Side-chain changes in a nanobody designed against a RapZ domain protein

The target is a RapZ C-terminal domain-containing protein from Corynebacterium, possibly represented here by a single domain. Its site is a largely helical surface that mixes hydrophobic, polar and acidic side chains. All structures and binding outcomes below are computed, not measured.

Target sequence: MITIISIGKKYDQPQPCDIHLDATEWPTPPPGHRKADGRHPAIQTSVLTRNPIIFEHLLLTAQFAQRLAQEQDQVTVVIECSEGIHRSVAGAEALLAYVTELGEEATVFHRDLGRRSA

Starting nanobody (VHH) sequence: QVQLVESGGGLVQAGDSLRLSCAASGRTLSLIIMGWFRQAPGKERERVASIFTINGETDYADSVKGRFTISRDNAKRTLYLQMNTLKPEDTAVYYCAAEDFYKRLYWGQGTQVTVSS

Co-folded model of the target and the binder:
């Protein structure tokens, strides 16, 4: 089982995990999209496609998580950005898609989505 | 390395429907965009439709919007183009195409679609 958790640095510290990704420096969504969160397709596209290395990073992470899942029952991946609304959420959704396509059982939890100030 | 193989082309009458398929094999997880292009005799190849692999977001050329639908079956690693209300001007060789996250382009061999009046 792979559990993927998105978080914001603005809030509580990361929980213990096997793999940690820092998405703080990933591109931010355009101003016209900021009312949505990283589960929205337009946010995912705007964040993830502006730097192709992000796709490679996520695919390699998914493959590493799959490798760890062969040795342990639970694998926890934490993806972190500043507020835990856009970048880390978009990355977590994309990572879920990758691990699922690799044939792994996975879940995603967006820790800080309910905590946005607007 | 990625291989793309199209199927489903043929000869049909105006107003008919066809569904094209594109089977992808190899390192398909590296693909970020897939799409369909077409080329009529004496014309430049044009984009018909595209889909982002990670979230399914689609885009269509104006000439096919509302008539054609692009979709992808992740489990079968197959791209589809449902073509409804076909017109003679849709006659072309249709190509499956894909782009990976290194900007490499992959093309299928093409499948002929002919729409008679």
């Amino acid at each position: 089982m792979i559990t993927i958790i998105s978080i914001g640095k603005k809030y509580d510290q990361p929980q213990p995990c096997d793999i940690h990704l820092d998405a703080t420096e990933w591109p931010t969504p355009p101003p016209g999209h900021r009312k949505a969160d990283g589960r929205h397709p337009a946010i995912q596209t705007s964040v993830l496609t502006r730097n192709p290395i992000i796709f490679e990073h996520l695919l390699l992470t998914a493959q590493f998580a799959q490798r760890l899942a062969q040795e342990q029952d639970q694998v926890t991946v934490v993806i972190e950005c500043s507020e835990g609304i856009h970048r880390s959420v978009a990355g977590a959704e994309a990572l879920l898609a990758y691990v699922t396509e690799l044939g792994e059982e996975a879940t995603v939890f967006h820790r800080d989505l309910g905590r946005r100030s607007a | 390395q990625v291989q793309l193989v199209e199927s489903g082309g043929g000869l049909v009458q105006a107003g008919d429907s066809l569904r094209l398929s594109c089977a992808a094999s190899g390192r398909t997880l590296s693909l970020i965009i897939m799409g369909w292009f077409r080329q009529a005799p004496g014309k430049e190849r044009e984009r018909v439709a595209s889909i982002f692999t990670i979230n399914g977001e689609t885009d269509y050329a104006d000439s096919v919007k509302g008539r054609f639908t692009i979709s992808r079956d992740n489990a079968k690693r197959t791209l589809y183009l449902q073509m409804n209300t076909l017109k003679p001007e849709d006659t072309a060789v249709y190509y499956c195409a894909a782009e990976d996250f290194y900007k490499r382009l992959y093309w299928g061999q093409g499948t002929q679609v002919t729409v008679s009046s």

Numbering is sequential along each chain, rather than by an antibody scheme. Every change is made in the binder, and each design is compared with its parent, the best design so far.

At the start, CDR1 residue L29 lies against target L59, E101 and L102, and I32 against target F55. CDR2 meets target P41, T45, T49, F55 and Y98. CDR3 reaches target F55, E56 and L59, while framework R72 forms a salt bridge with target E101.

Design 1. Carrying I54N, the nanobody is probably a much weaker binder than the parent. In CDR2, I54 rests on target F55 and Y98; with asparagine, no reliable complex emerges. A small polar amide is presumably a poor partner for these aromatic rings.

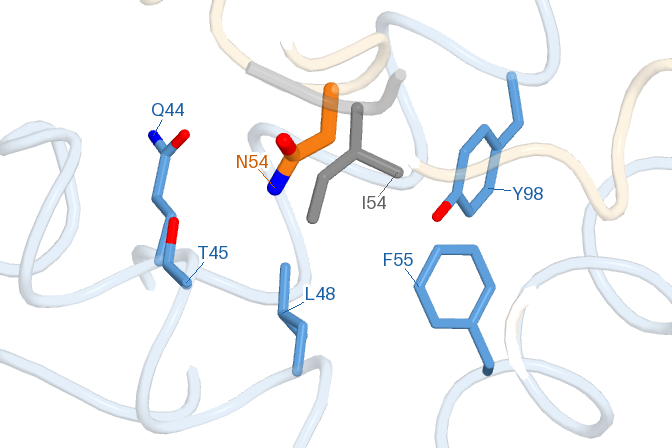
I54N near target Q44, F55 and Y98, with the old side chain gray, the new one orange and target residues blue. These views use one predicted model apiece and draw its polar contacts as dashes; the discussion ignores those that don't recur across predictions.

Design 2. The I54W change seems to help predicted binding greatly. Tryptophan keeps target F55, trades Y98 for Q44, L48, T49 and A94, and hydrogen-bonds to Q44. Binder L29 gains a backbone hydrogen bond to target Y98 but leaves L102, and binder N55 loses its hydrogen bonds to target P41 and T45. The broad indole ring apparently more than repays these losses. This design becomes the parent.

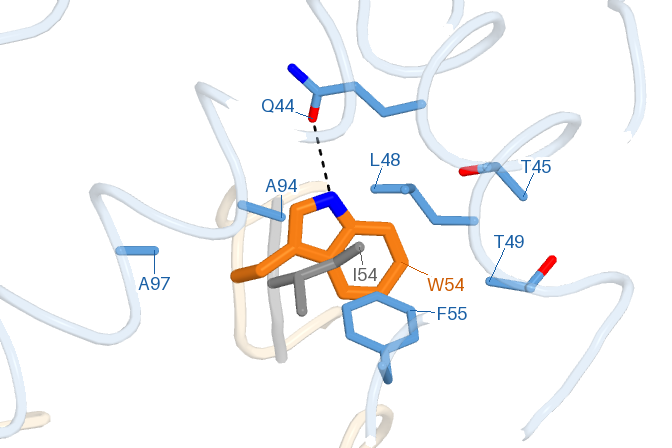
I54W among target Q44, L48, T49, F55 and A94.

Design 3. Should the binder carry W54I+E99K+F101V, its affinity is expected to rise. The pose shifts, and the restored I54 now meets target Q44, E93 and A94. In CDR3, V101 contacts target L48 and F55, where phenylalanine covered F55, E56 and L59; position 99 has no stable contact before or after. CDR1 settles differently: R27 forms a salt bridge with target E56, and L29 and S30 take over from I32 on target F55, while L29 gives up target L59 and its hydrogen bond to Y98. This comparison cannot apportion the credit, and all three changes pass into the new parent.

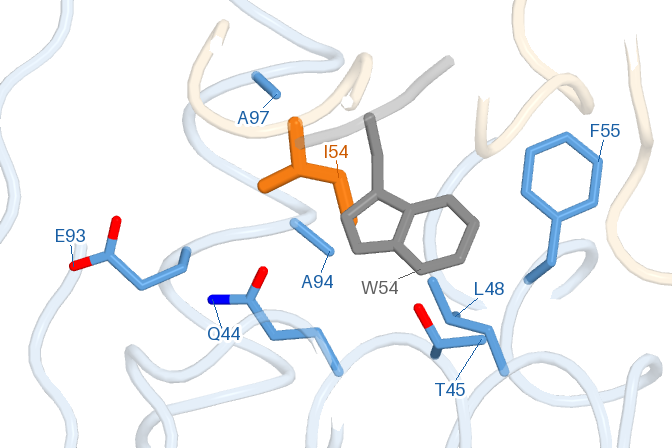
W54I beside target Q44, E93 and A94.

Design 4. Predicted affinity after F52G stands below that of the parent. The CDR2 phenylalanine covers target P41 and Q44, whereas glycine makes no lasting contact. A new hydrogen bond from binder N55 to the backbone of target R39 does not appear to compensate.

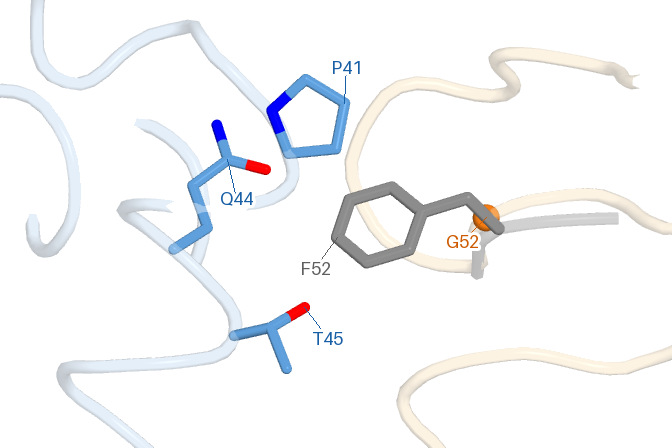
F52G near target P41, Q44 and T45.

Design 5. With L29P+S30D+I32L, the binder may well hold the target far less avidly, and its modelled position becomes uncertain. In the parent, L29 contacts target F55, E101 and L102, S30 lies on F55, and I32 only grazes T45 and T49. Proline could distort CDR1, and aspartate brings charge to an aromatic surface, but neither effect is isolated.

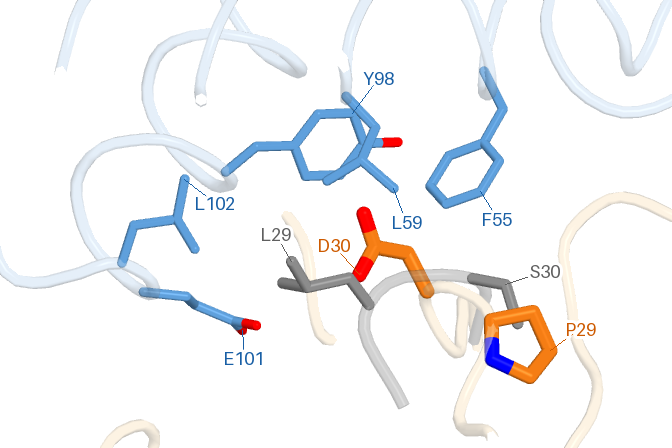
L29P and S30D, laid onto the parent's pose, near target F55, E101 and L102.

Design 6. For S30V, the computed effect on binding is strongly unfavorable. Serine sits against target F55, and valine yields no dependable pose. Although valine is more hydrophobic, its branched side chain may not fit, or the loop may need the serine hydroxyl.

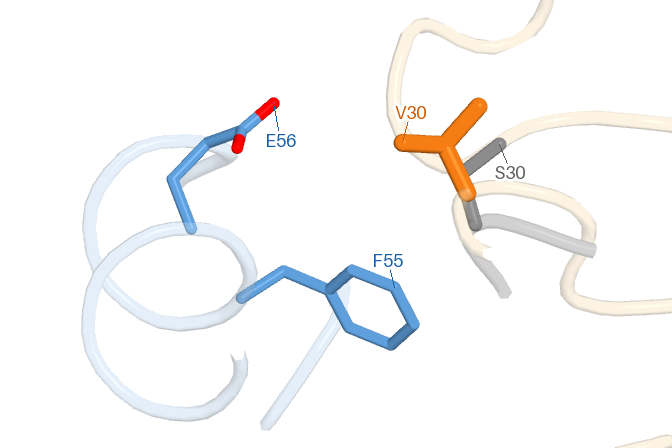
S30V beside target F55 and E56.

Design 7. Carrying F52N+V101S+Y102K, the nanobody is predicted to be a far weaker binder, with no well-defined complex. In the parent, F52 contacts target P41 and Q44, V101 contacts L48 and F55, and Y102 lies on P52 and hydrogen-bonds to E56. Making all three more polar probably sacrifices too much buried surface, even though lysine could in principle pair with target E56.

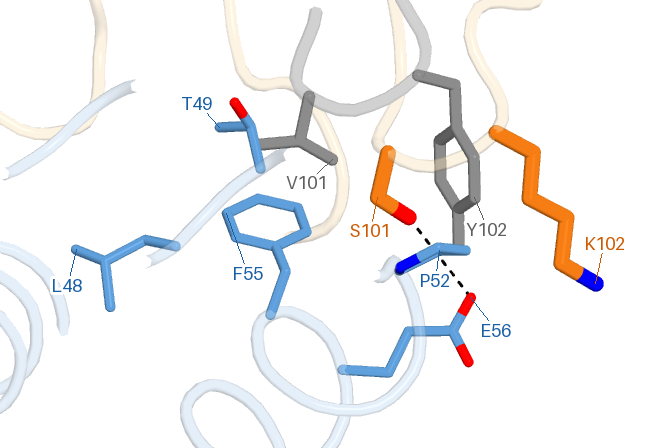
V101S and Y102K near target L48, P52, F55 and E56.

Design 8. The R27P change seems to hurt modelled binding. Proline cannot replace the salt bridge from arginine to target E56 and finds no steady partner. Binder I54 gains contacts with target A97 and Y98, but the lost charge pair, or a stiffer CDR1, appears to matter more.

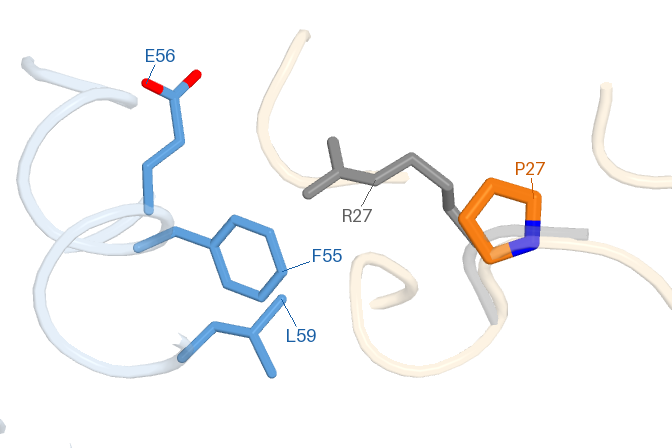
R27P near target F55, E56 and L59.

Design 9. Should the binder carry V101F, its affinity is expected to fall sharply. The restored ring contacts target F55 and E56 instead of L48 and F55. Binder L29 moves from target F55 to L59 and I54 gains A97, while the R27 salt bridge and the contact of K103 with target T49 disappear. This reversal isolates one change from design 3 and suggests that, in this background, the smaller valine lets the neighboring loops seat well.

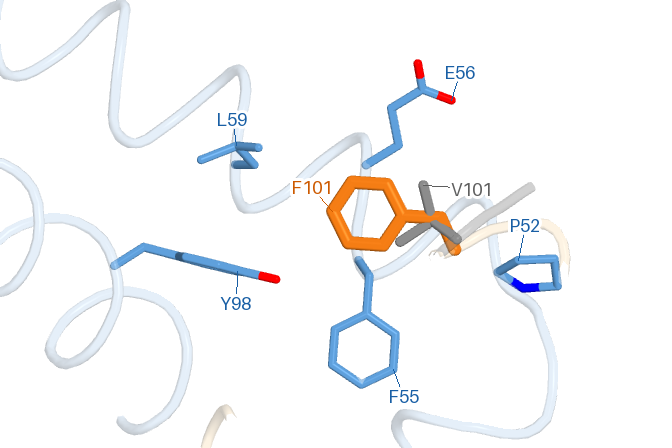
V101F near target F55, E56 and L59, with the parent laid onto the new pose.

Design 10. Computed affinity after L29N+F52Y+I54R stands far below the parent's, and no trustworthy pose remains. The changes affect L29 on target F55, E101 and L102, F52 on P41 and Q44, and I54 on Q44, E93 and A94. Arginine might pair with target E93, but replacing two aliphatic side chains with polar ones is plausibly too costly. The tyrosine cannot be judged separately.

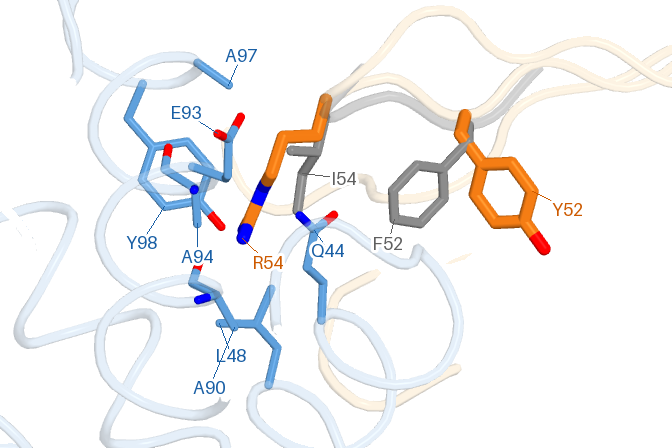
I54R and F52Y, laid onto the parent's pose, near target Q44, E93 and A94.

Design 11. With Y102L, the binder is predicted to hold the target much less avidly. Tyrosine offers a ring to target P52 and a hydrogen bond to E56. Leucine has neither ring nor hydroxyl, which may explain why the complex can no longer be modelled with confidence.

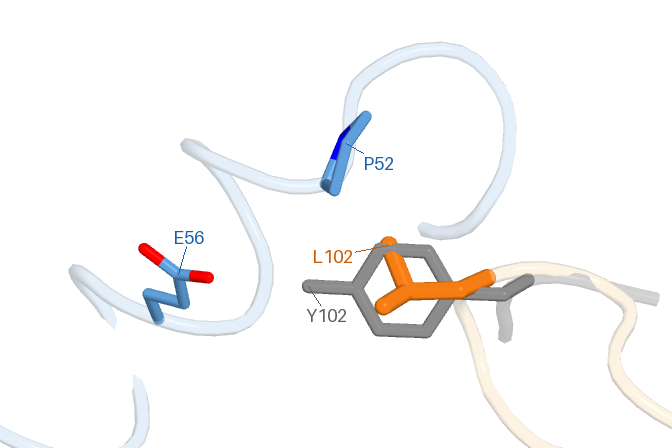
Y102L beside target P52 and E56.

Design 12. The predicted effect of F52L is strongly unfavorable. The ring on target P41 and Q44 is removed, and no convincing pose results. Hydrophobicity alone seems insufficient. Since glycine is less damaging, the branched shape of leucine may impose its own penalty.

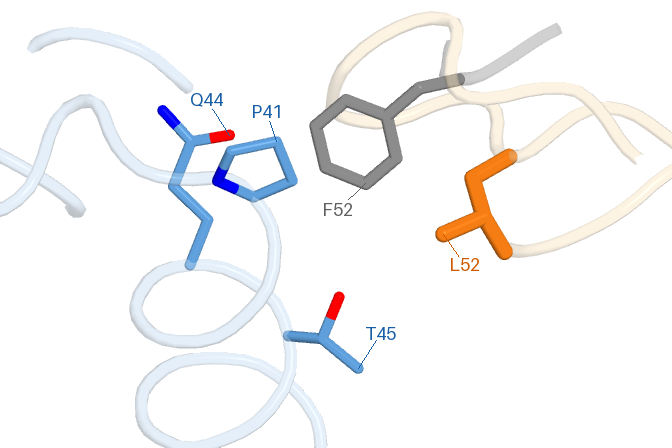
F52L near target P41, Q44 and T45.

Design 13. Carrying R27A+T53I+D100S, the nanobody is probably a much weaker binder. Alanine forfeits the salt bridge to target E56, and binder L29 leaves target F55. Position 53 loses a marginal contact with target E101, while position 100 still only brushes T49. The loss at position 27 echoes design 8, although the other changes may contribute.

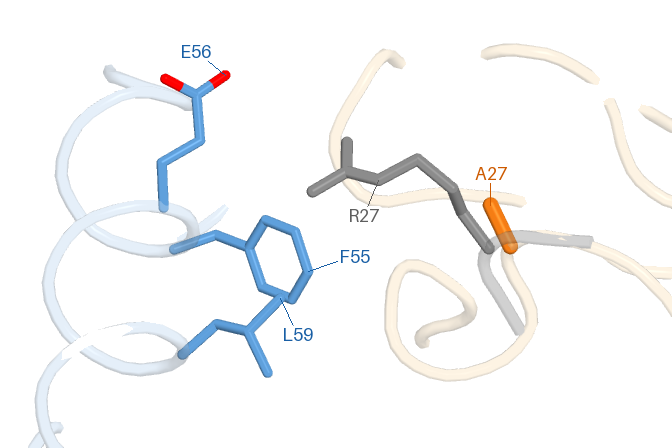
R27A near target F55, E56 and L59.

Design 14. The E57D change seems to do little to predicted binding. In CDR2, glutamate rests against target P41, and the shorter aspartate only skims it. That contact appears to contribute little, and the parent is retained.

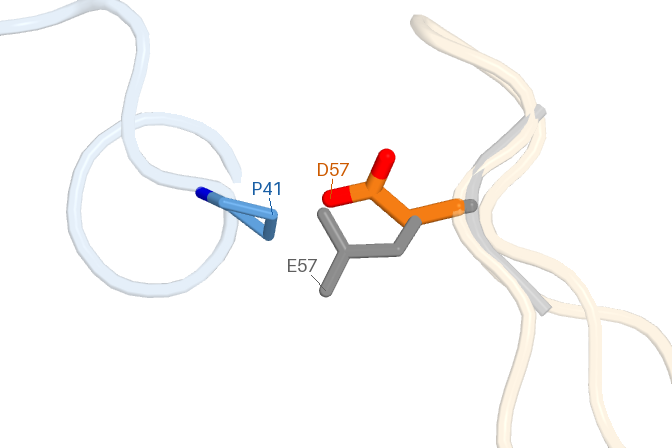
E57D beside target P41.

Design 15. Should the binder carry N55A, its affinity is expected to rise. In the parent, this CDR2 asparagine makes only glancing contact with target R39 and P41, whereas alanine sits against P41. Binder I54 gains target A97, though F52 loses Q44. A methyl group probably suits the nonpolar proline ring better than an amide with no hydrogen bond to the target. This design becomes the parent.

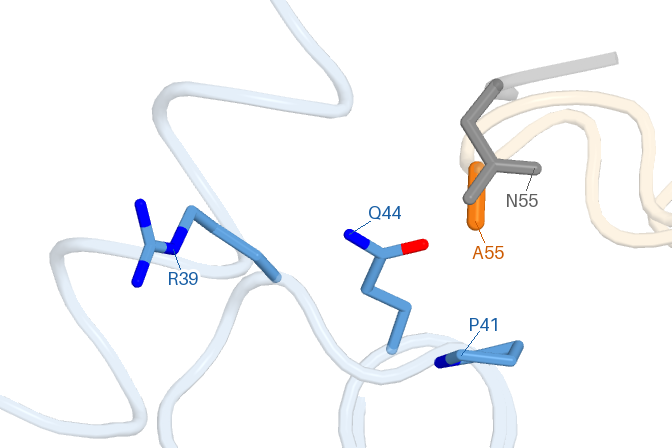
N55A near target R39, P41 and Q44.

Design 16. Modelled affinity after F52I stands far below that of the parent. Isoleucine still contacts target P41, but binder I54 loses target Q44. So small a difference hardly explains the drop; as with leucine, a branched side chain may fit poorly.

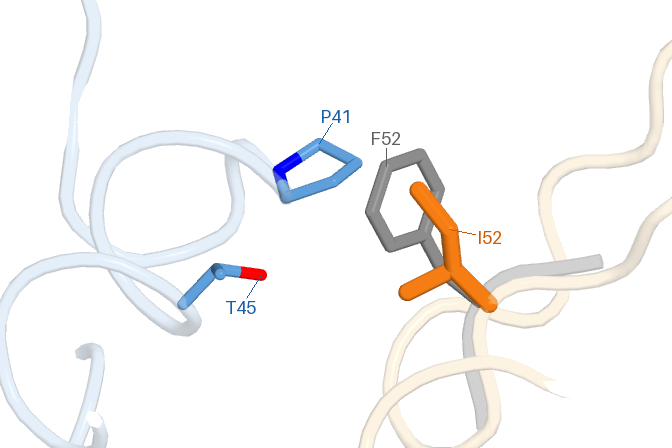
F52I beside target P41 and T45.

Design 17. With F52W, the binder may well hold the target about as before. Tryptophan keeps target P41 and adds T45 without a clear predicted gain, consistent with a preference for a flat aromatic face here. Phenylalanine is retained.

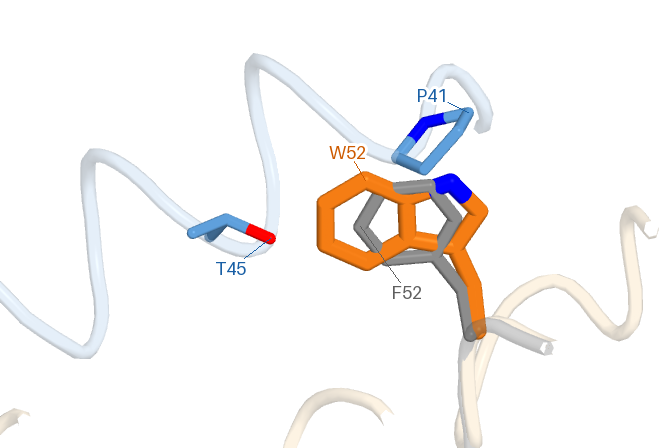
F52W beside target P41 and T45.

The best design overall is design 15, which differs from the start by N55A+E99K+F101V. It has a confidently modelled interface and is predicted to bind far better than the starting nanobody.

Final sequence: QVQLVESGGGLVQAGDSLRLSCAASGRTLSLIIMGWFRQAPGKERERVASIFTIAGETDYADSVKGRFTISRDNAKRTLYLQMNTLKPEDTAVYYCAAKDVYKRLYWGQGTQVTVSS

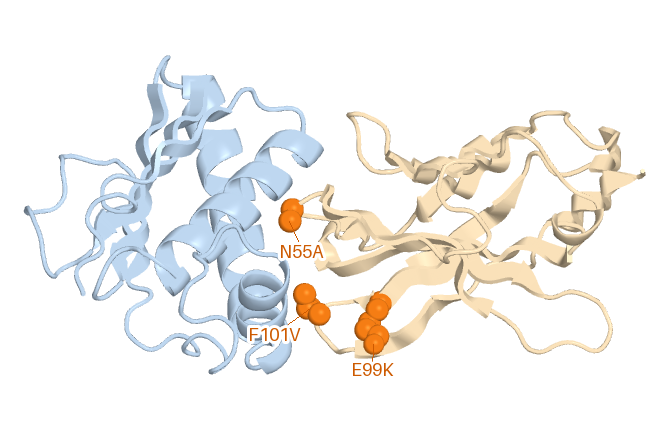
The final complex, with the target pale blue, the binder pale orange and side chains that differ from the start as orange spheres.

The predictions favor a binder that surrounds target F55 with L29, a small S30 and a compact V101, and engages target E56 through both R27 and Y102. Binder position 54 favors a substantial hydrophobic side chain, finally isoleucine against target Q44, E93, A94, A97 and Y98; tryptophan outperforms it in the starting background. Target P41 is best served by phenylalanine or tryptophan at binder position 52 and alanine at 55, while position 57 accepts either acidic residue. Framework R72 pairs with target E101 in the final model, but neither it nor K99 is tested alone.

In the binder, the predictions disfavor asparagine at 54, glycine and especially leucine or isoleucine at 52, valine at 30, leucine at 102, loss of R27, and a return to phenylalanine at 101. Added hydrophobic bulk is favored only where its shape appears to fit.